Engineer: What surface of the target does the binder cover?

Analyst: A mostly helical patch on a four-helix bundle protein from a Candidatus Woesearchaeota archaeon, where both ends of the chain meet a central loop and helix. The structures and binding outcomes here are all computed, so experiments might disagree.

Engineer: The target sequence is: MAQNYKQLRIWKRSFELALKVYKITAKFPKSEKYNLTAQIRRAATSISTNIAEGASRHTARDFIRFLHQSYGSLKEAENLLLLSKELKYLLVKDFQPLQKEIDEIARMIYRFIERIKG

The starting nanobody, numbered sequentially along its chain, is: QVQLVESGGGLVQAGDSLRLACAASGITSSDYIMGWFRQAPGKEREYIARIHTVLGFTYYADSVKGRYTISRDNAKNTAYLQMNSLKPEDTANYYCAAAVDDDDYLSDDFFKYWGQGTQVTVSS

The predicted pose of the binder on its target:
């Protein structure tokens, strides 16, 4: 049966998070273009990329490995966004919705792993 | 509202095959888990199989592995349990259940929705 990662809610929410991260980091100082901005964007895109790649694998065990990698990227993005807030590149009002979305995606990934674990 | 309806139960002889169906309605998400449980008289309910509706990943309990096959038809929102080489020990009420990934991920119940059951009786 063909797998379509686009049908997975963990993919959809993670992809939309990456879009929000690109929008919010566009306002960061130009001096961060190849540093913090690049790091955050790489972490954010890796969340959905790992889900998409894992969904192409034959076994739940292989997919779970990619889901753990996705979870790690999610936490990296959270850490760097928190740092961005402390550096005043990101306002609290813009950070809090992102943190809430990250929390929700983290719980979704955890539940997904539990549901496919054999 | 979510409803699960089992069908295909009946009386068969040892060695026979039987196919159960679980038709789901009211589920709005495309990615969820369909599971099968059984309960023999005086025994605890046993989790025997499940399938992920998008990915097709399956699980089987050791008691049925190699004899039962779970499958699904996404167009009909239906999961099937093919039961081969049936034994009198397989006699039970068979229930389907669904674990639906909705926005409330804080729910304590892994399988939130349950069918009413269909009886399978295997005589020697």
């Amino acid at each position: 049966m063909a797998q379509n990662y686009k049908q997975l809610r963990i993919w959809k929410r993670s992809f939309e998070l990456a879009l929000k991260v690109y929008k919010i980091t566009a306002k960061f100082p130009k001096s961060e273009k190849y540093n913090l901005t690049a790091q955050i964007r790489r972490a954010a895109t890796s969340i959905s990329t790992n889900i998409a790649e894992g969904a192409s694998r034959h076994t739940a065990r292989d997919f779970i490995r990619f889901l753990h990698q996705s979870y790690g990227s999610l936490k990296e993005a959270e850490n760097l966004l928190l740092l961005s807030k402390e550096l005043k590149y990101l306002l609290v009002k813009d950070f809090q919705p992102l943190q809430k979305e990250i929390d929700e995606i983290a719980r979704m990934i955890y539940r997904f792993i539990e549901r496919i674990k054999g | 509202q979510v409803q699960l309806v089992e069908s295909g139960g009946g009386l068969v002889q040892a060695g026979d095959s039987l196919r159960l169906a679980c038709a789901a309605s009211g589920i709005t998400s495309s990615d969820y888990i369909m599971g099968w449980f059984r309960q023999a008289p005086g025994k605890e309910r046993e989790y025997i199989a499940r399938i992920h509706t998008v990915l097709g990943f399956t699980y089987y309990a050791d008691s049925v592995k190699g004899r039962y096959t779970i499958s699904r038809d996404n167009a009909k929102n239906t999961a099937y349990l093919q039961m081969n080489s049936l034994k009198p020990e397989d006699t039970a009420n068979y229930y389907c259940a669904a674990a639906v990934d909705d926005d409330d991920y804080l729910s304590d119940d892994f399988f939130k929705y349950w069918g009413q059951g269909t009886q399978v009786t295997v005589s020697s």

Each trial mutates the incumbent, the best binder so far. True or false: S30N/R50F/L55D binds less tightly than the starting design.

Analyst: True, in the prediction, and the variant has no reliable pose. In the original CDR2, R50 hydrogen-bonds to the backbone of target R115, I116 and K117, and L55 rests against target F63 and F112. Phenylalanine cannot make those bonds, and aspartate suits an aromatic patch poorly, so either could be responsible. S30, in CDR1, only grazes target Q7.

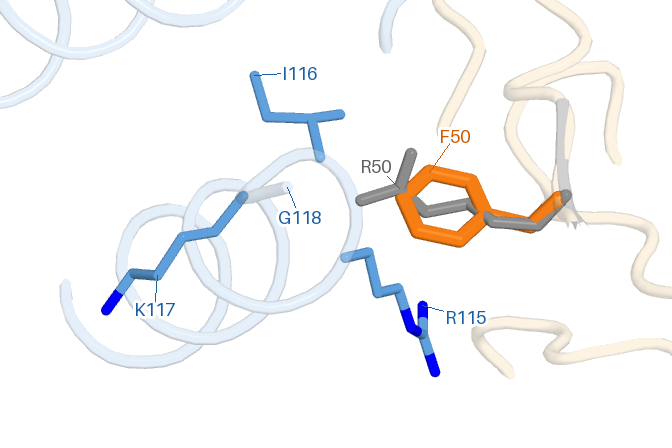
R50F laid onto the earlier pose near target R115 to G118, with the old side chain gray, the new one orange and target residues blue. Only one of the repeated predictions is pictured each time, with dashes for its possible hydrogen bonds; some don't hold up in repeat predictions, and the text doesn't count them.

Engineer: Is Y59L/D102Q/F110Q likely to strengthen binding?

Analyst: No, it is predicted to be about neutral, so the incumbent stays. In CDR2, leucine keeps Y59's contact with target G118. In CDR3, the glutamines give up D102's faint touch on target R9 and F110's contact with target R115. Binder D31 gains a salt bridge to R9, which may compensate.

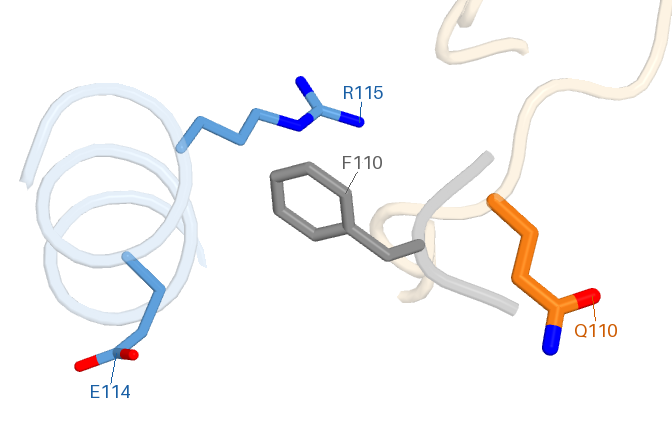
F110Q beside target E114 and R115.

Engineer: How does I33W compare with the incumbent in affinity?

Analyst: It far outperforms it in the prediction and becomes the incumbent. This CDR1 isoleucine touches target R115, while tryptophan reaches both R115 and I116. Its broad ring plausibly covers their nonpolar parts better. The pose shifts too: binder Y59 now lies against I116 and hydrogen-bonds to its backbone, although binder D101 and S107 lose backbone hydrogen bonds with the target.

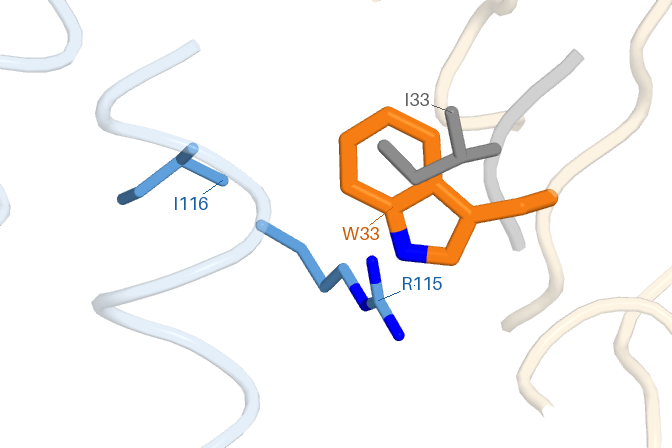
I33W beside target R115 and I116.

Engineer: Where should D31G/L106S rank against the incumbent?

Analyst: Below it in predicted binding. D31, in CDR1, touches target L8 and holds target R9 through hydrogen bonds and a salt bridge. Glycine offers only a backbone hydrogen bond to target Q7. L106, in CDR3, merely brushes target R111, so losing the aspartate is the likelier cause, though the pair is not separated.

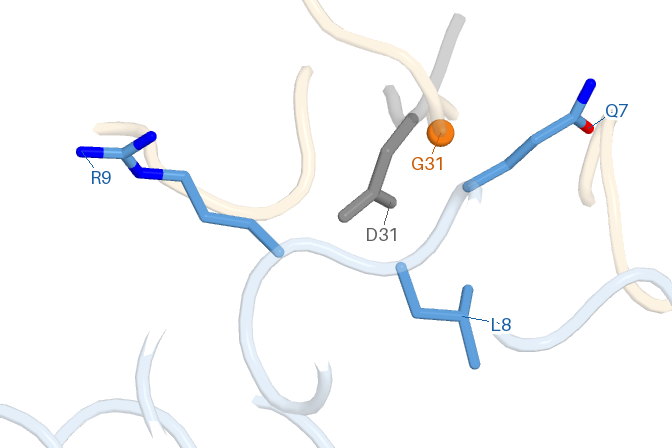
D31G beside target Q7, L8 and R9.

Engineer: Should I prioritize making H52W/F110Y?

Analyst: No, predicted binding falls sharply, and the complex has no dependable pose. H52, in CDR2, sits against target F112, and binder F110 against target R115. Tryptophan may be too bulky there, but the tyrosine's added hydroxyl could also contribute.

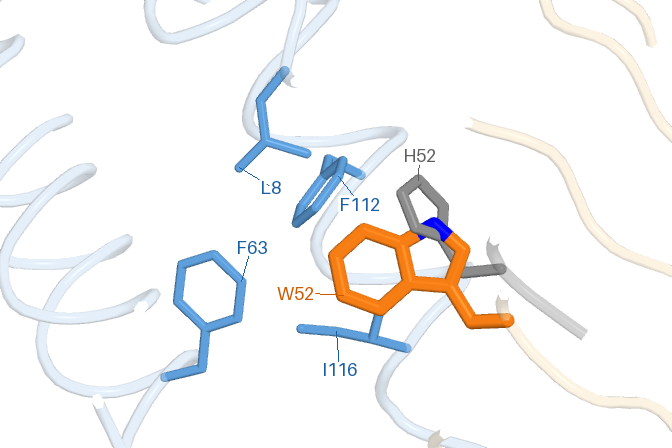
H52W among target L8, F63, F112 and I116.

Engineer: Does V54Y leave binding intact?

Analyst: No, it is predicted to impair it. This CDR2 valine touches target N4, Q7 and L8. Tyrosine keeps all that and adds hydrogen bonds to the backbone of target Q3 and N4. The contacts do not explain the loss, and they show that extra bonds need not improve a design.

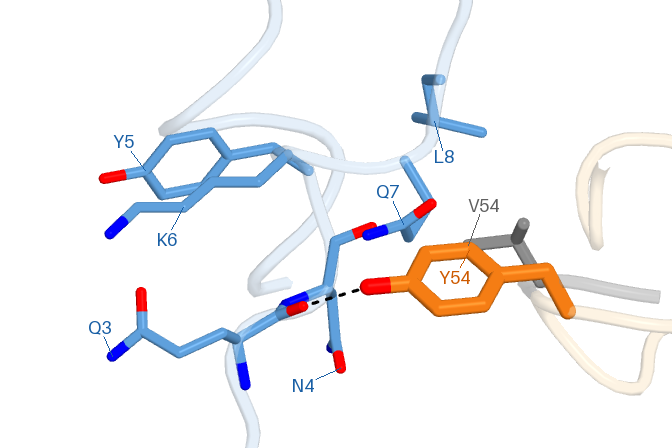
V54Y beside target Q3 to L8.

Engineer: True or false: D31Y binds less tightly than the incumbent.

Analyst: True, by a wide predicted margin, with no trustworthy pose. Tyrosine removes the charge that pairs with target R9 and brings a large ring next to target L8. Together with the glycine variant, this suggests the site prefers a small acidic side chain.

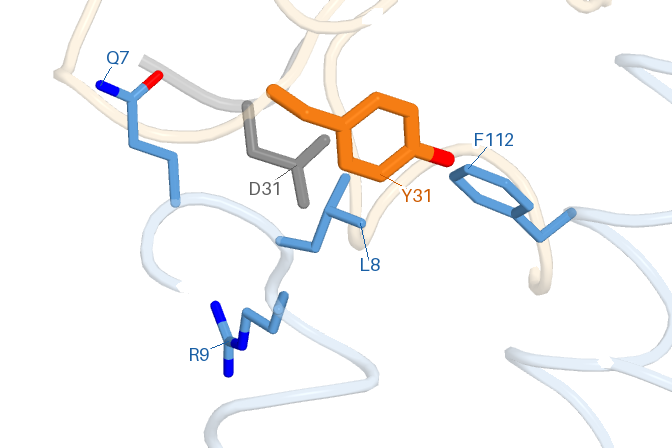
D31Y near target Q7, L8, R9 and F112.

Engineer: Is R50P/F57Y likely to strengthen binding?

Analyst: No, it is expected to weaken it. Proline touches target R115 but cannot donate R50's hydrogen bond to its backbone. Tyrosine retains this CDR2 phenylalanine's contacts with target T59, A60 and I116, and adds Q3, H58 and F63. However, the pose shifts and binder Y59 loses its bond to I116. Those lost bonds may outweigh the wider contact.

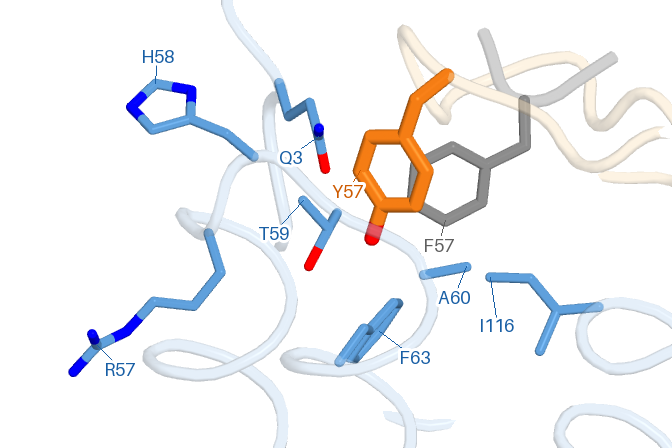
F57Y near target Q3, H58, T59, A60, F63 and I116.

Engineer: How does S29Y/S30D/L55V compare with the incumbent?

Analyst: It has better predicted affinity and takes over. In CDR1, the serines only skim target R9 and Q7, whereas Y29 settles against R9 and D30 against Q7. V55 keeps leucine's hydrophobic contacts with target L8, F63 and F112 and adds A2. An aromatic ring suits arginine's flat, charged end, but no mutation can take the credit alone.

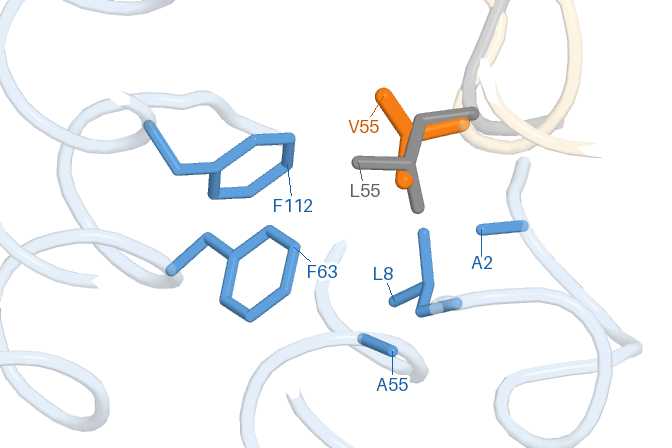
L55V among target A2, L8, A55, F63 and F112.

Engineer: Where should V100L/F110M rank?

Analyst: Above the incumbent in predicted binding, so both CDR3 mutations carry forward. V100 hardly reaches target R9, while L100 hydrogen-bonds to it through the backbone. Methionine preserves the contact with target R115, and binder D101 gains a salt bridge to target R111. Since the new bonds do not involve the new side chains, the benefit may come from a better-seated loop.

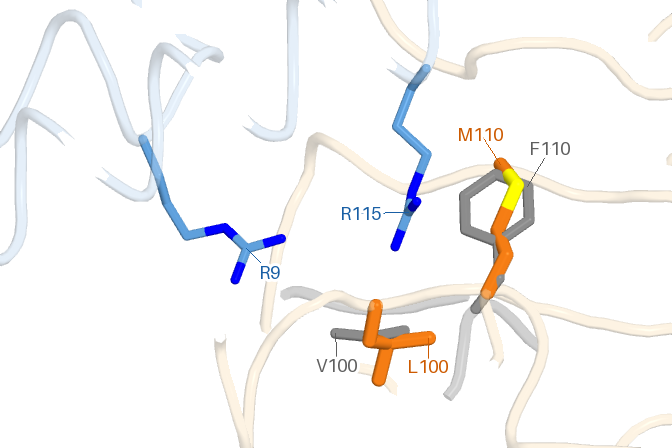
F110M and V100L with target R9 and R115.

Engineer: Should I prioritize Y29L?

Analyst: No, predicted binding drops steeply. Leucine fails to keep the tyrosine's contact with target R9. Binder D30 also lets go of target Q7, and binder Y59 of target I116. The ring therefore seems to help position the whole nanobody.

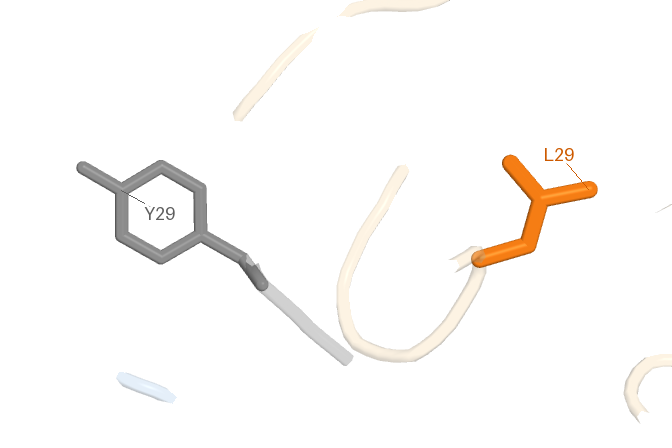
Y29L with the old binder laid onto the new pose and no target residue near enough to draw.

Engineer: Does D30G/S107R leave binding intact?

Analyst: No, the prediction is much weaker. Glycine loses D30's contact with target Q7 and may loosen CDR1. In CDR3, S107 has no stable partner, and R107 gains a backbone hydrogen bond to target R111, but binder D101 fits less closely against that residue. Adding positive charge near a target arginine may also cost something.

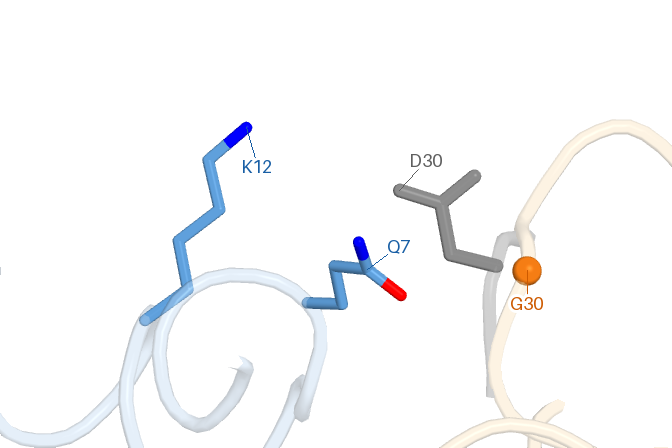
D30G near target Q7 and K12.

Engineer: True or false: Y29V/Y59H/L100F binds less tightly than the incumbent.

Analyst: True, far less tightly as modelled. V29 still touches target R9, but H59 keeps only target G118, losing tyrosine's hold on I116. F100's backbone bonds to target R115 instead of R9, and binder D101 loses its salt bridge to target R111. With so much disturbed, the blame cannot be assigned.

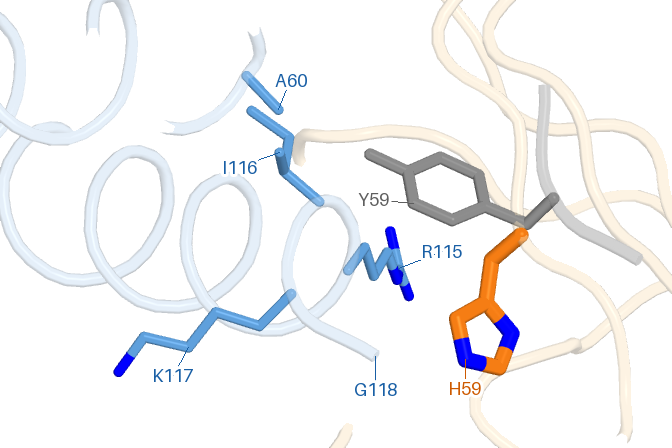
Y59H near target A60 and R115 to G118.

Engineer: Is R50Y/M110K likely to strengthen binding?

Analyst: No, it is predicted to weaken it. Y50 preserves the hydrogen bond to target R115's backbone and also leans against that residue. K110 trades methionine's nonpolar contact with R115 for a backbone hydrogen bond. Repulsion between lysine and arginine is a plausible cause, though the tyrosine may share responsibility.

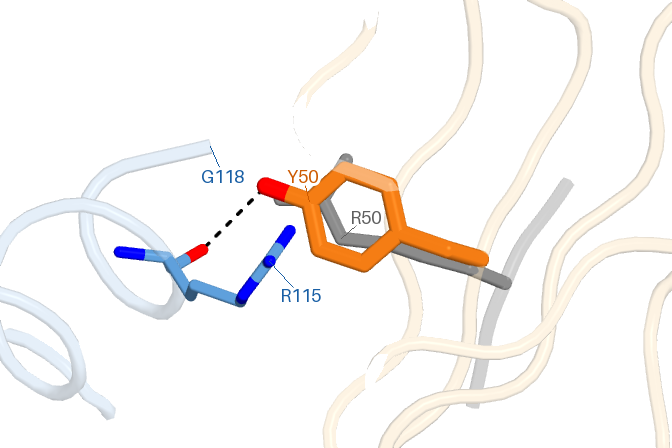
R50Y beside target R115 and G118.

Engineer: How does Y59L alone compare with the incumbent?

Analyst: It falls far short in predicted affinity. Tyrosine lies against target I116 and G118 and hydrogen-bonds to the I116 backbone. Leucine, shorter and without a hydroxyl, only grazes this end of the target, and binder D101 loses its salt bridge to target R111. The same mutation appears in the earlier neutral trial, but that precedes I33W, which brings Y59 onto I116. Its importance probably depends on the pose.

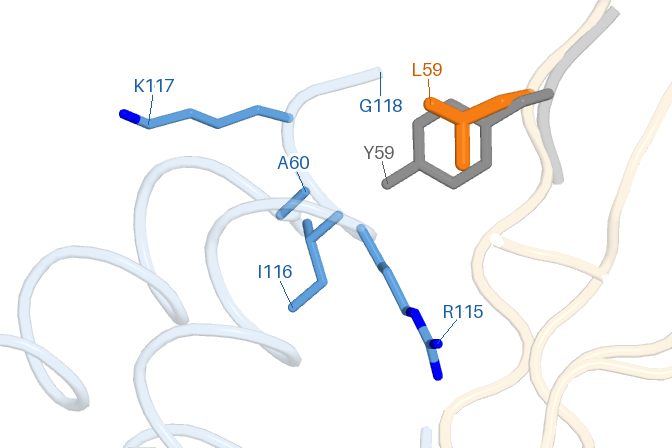
Y59L near target A60 and R115 to G118.

Engineer: Which design is best overall?

Analyst: The one carrying S29Y/S30D/I33W/L55V/V100L/F110M, with a confidently modelled interface and far better predicted binding than the start. Its sequence is: QVQLVESGGGLVQAGDSLRLACAASGITYDDYWMGWFRQAPGKEREYIARIHTVVGFTYYADSVKGRYTISRDNAKNTAYLQMNSLKPEDTANYYCAAALDDDDYLSDDMFKYWGQGTQVTVSS

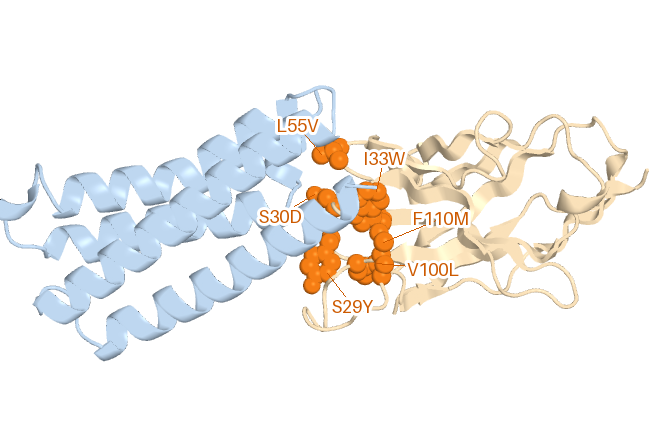
The final complex, with the target pale blue, the binder pale orange and side chains that differ from the start as orange spheres.

Engineer: What does this target want from a binder?

Analyst: The predictions favor meeting its arginines with aromatic rings and acids: binder Y29 and D31 at target R9, W33 across target R115 and I116, and D101 between target R111 and R115. In this pose they also favor Y59, whose ring and hydroxyl suit target I116.

Around target L8, F63 and F112, the best design uses modestly sized H52, V54 and V55, with F57 alongside. It also keeps R50 as a hydrogen-bond donor to the target backbone, D30 against target Q7, and nonpolar L100 and M110, though these are only tested in combinations.

The predictions argue against replacing binder Y29 or Y59 with leucine, or putting tyrosine at 31 or 54. Less certainly, they disfavor glycine at 30 or 31, bulk at 52, charge at 55, and new positive side chains in CDR3 facing the target's arginines.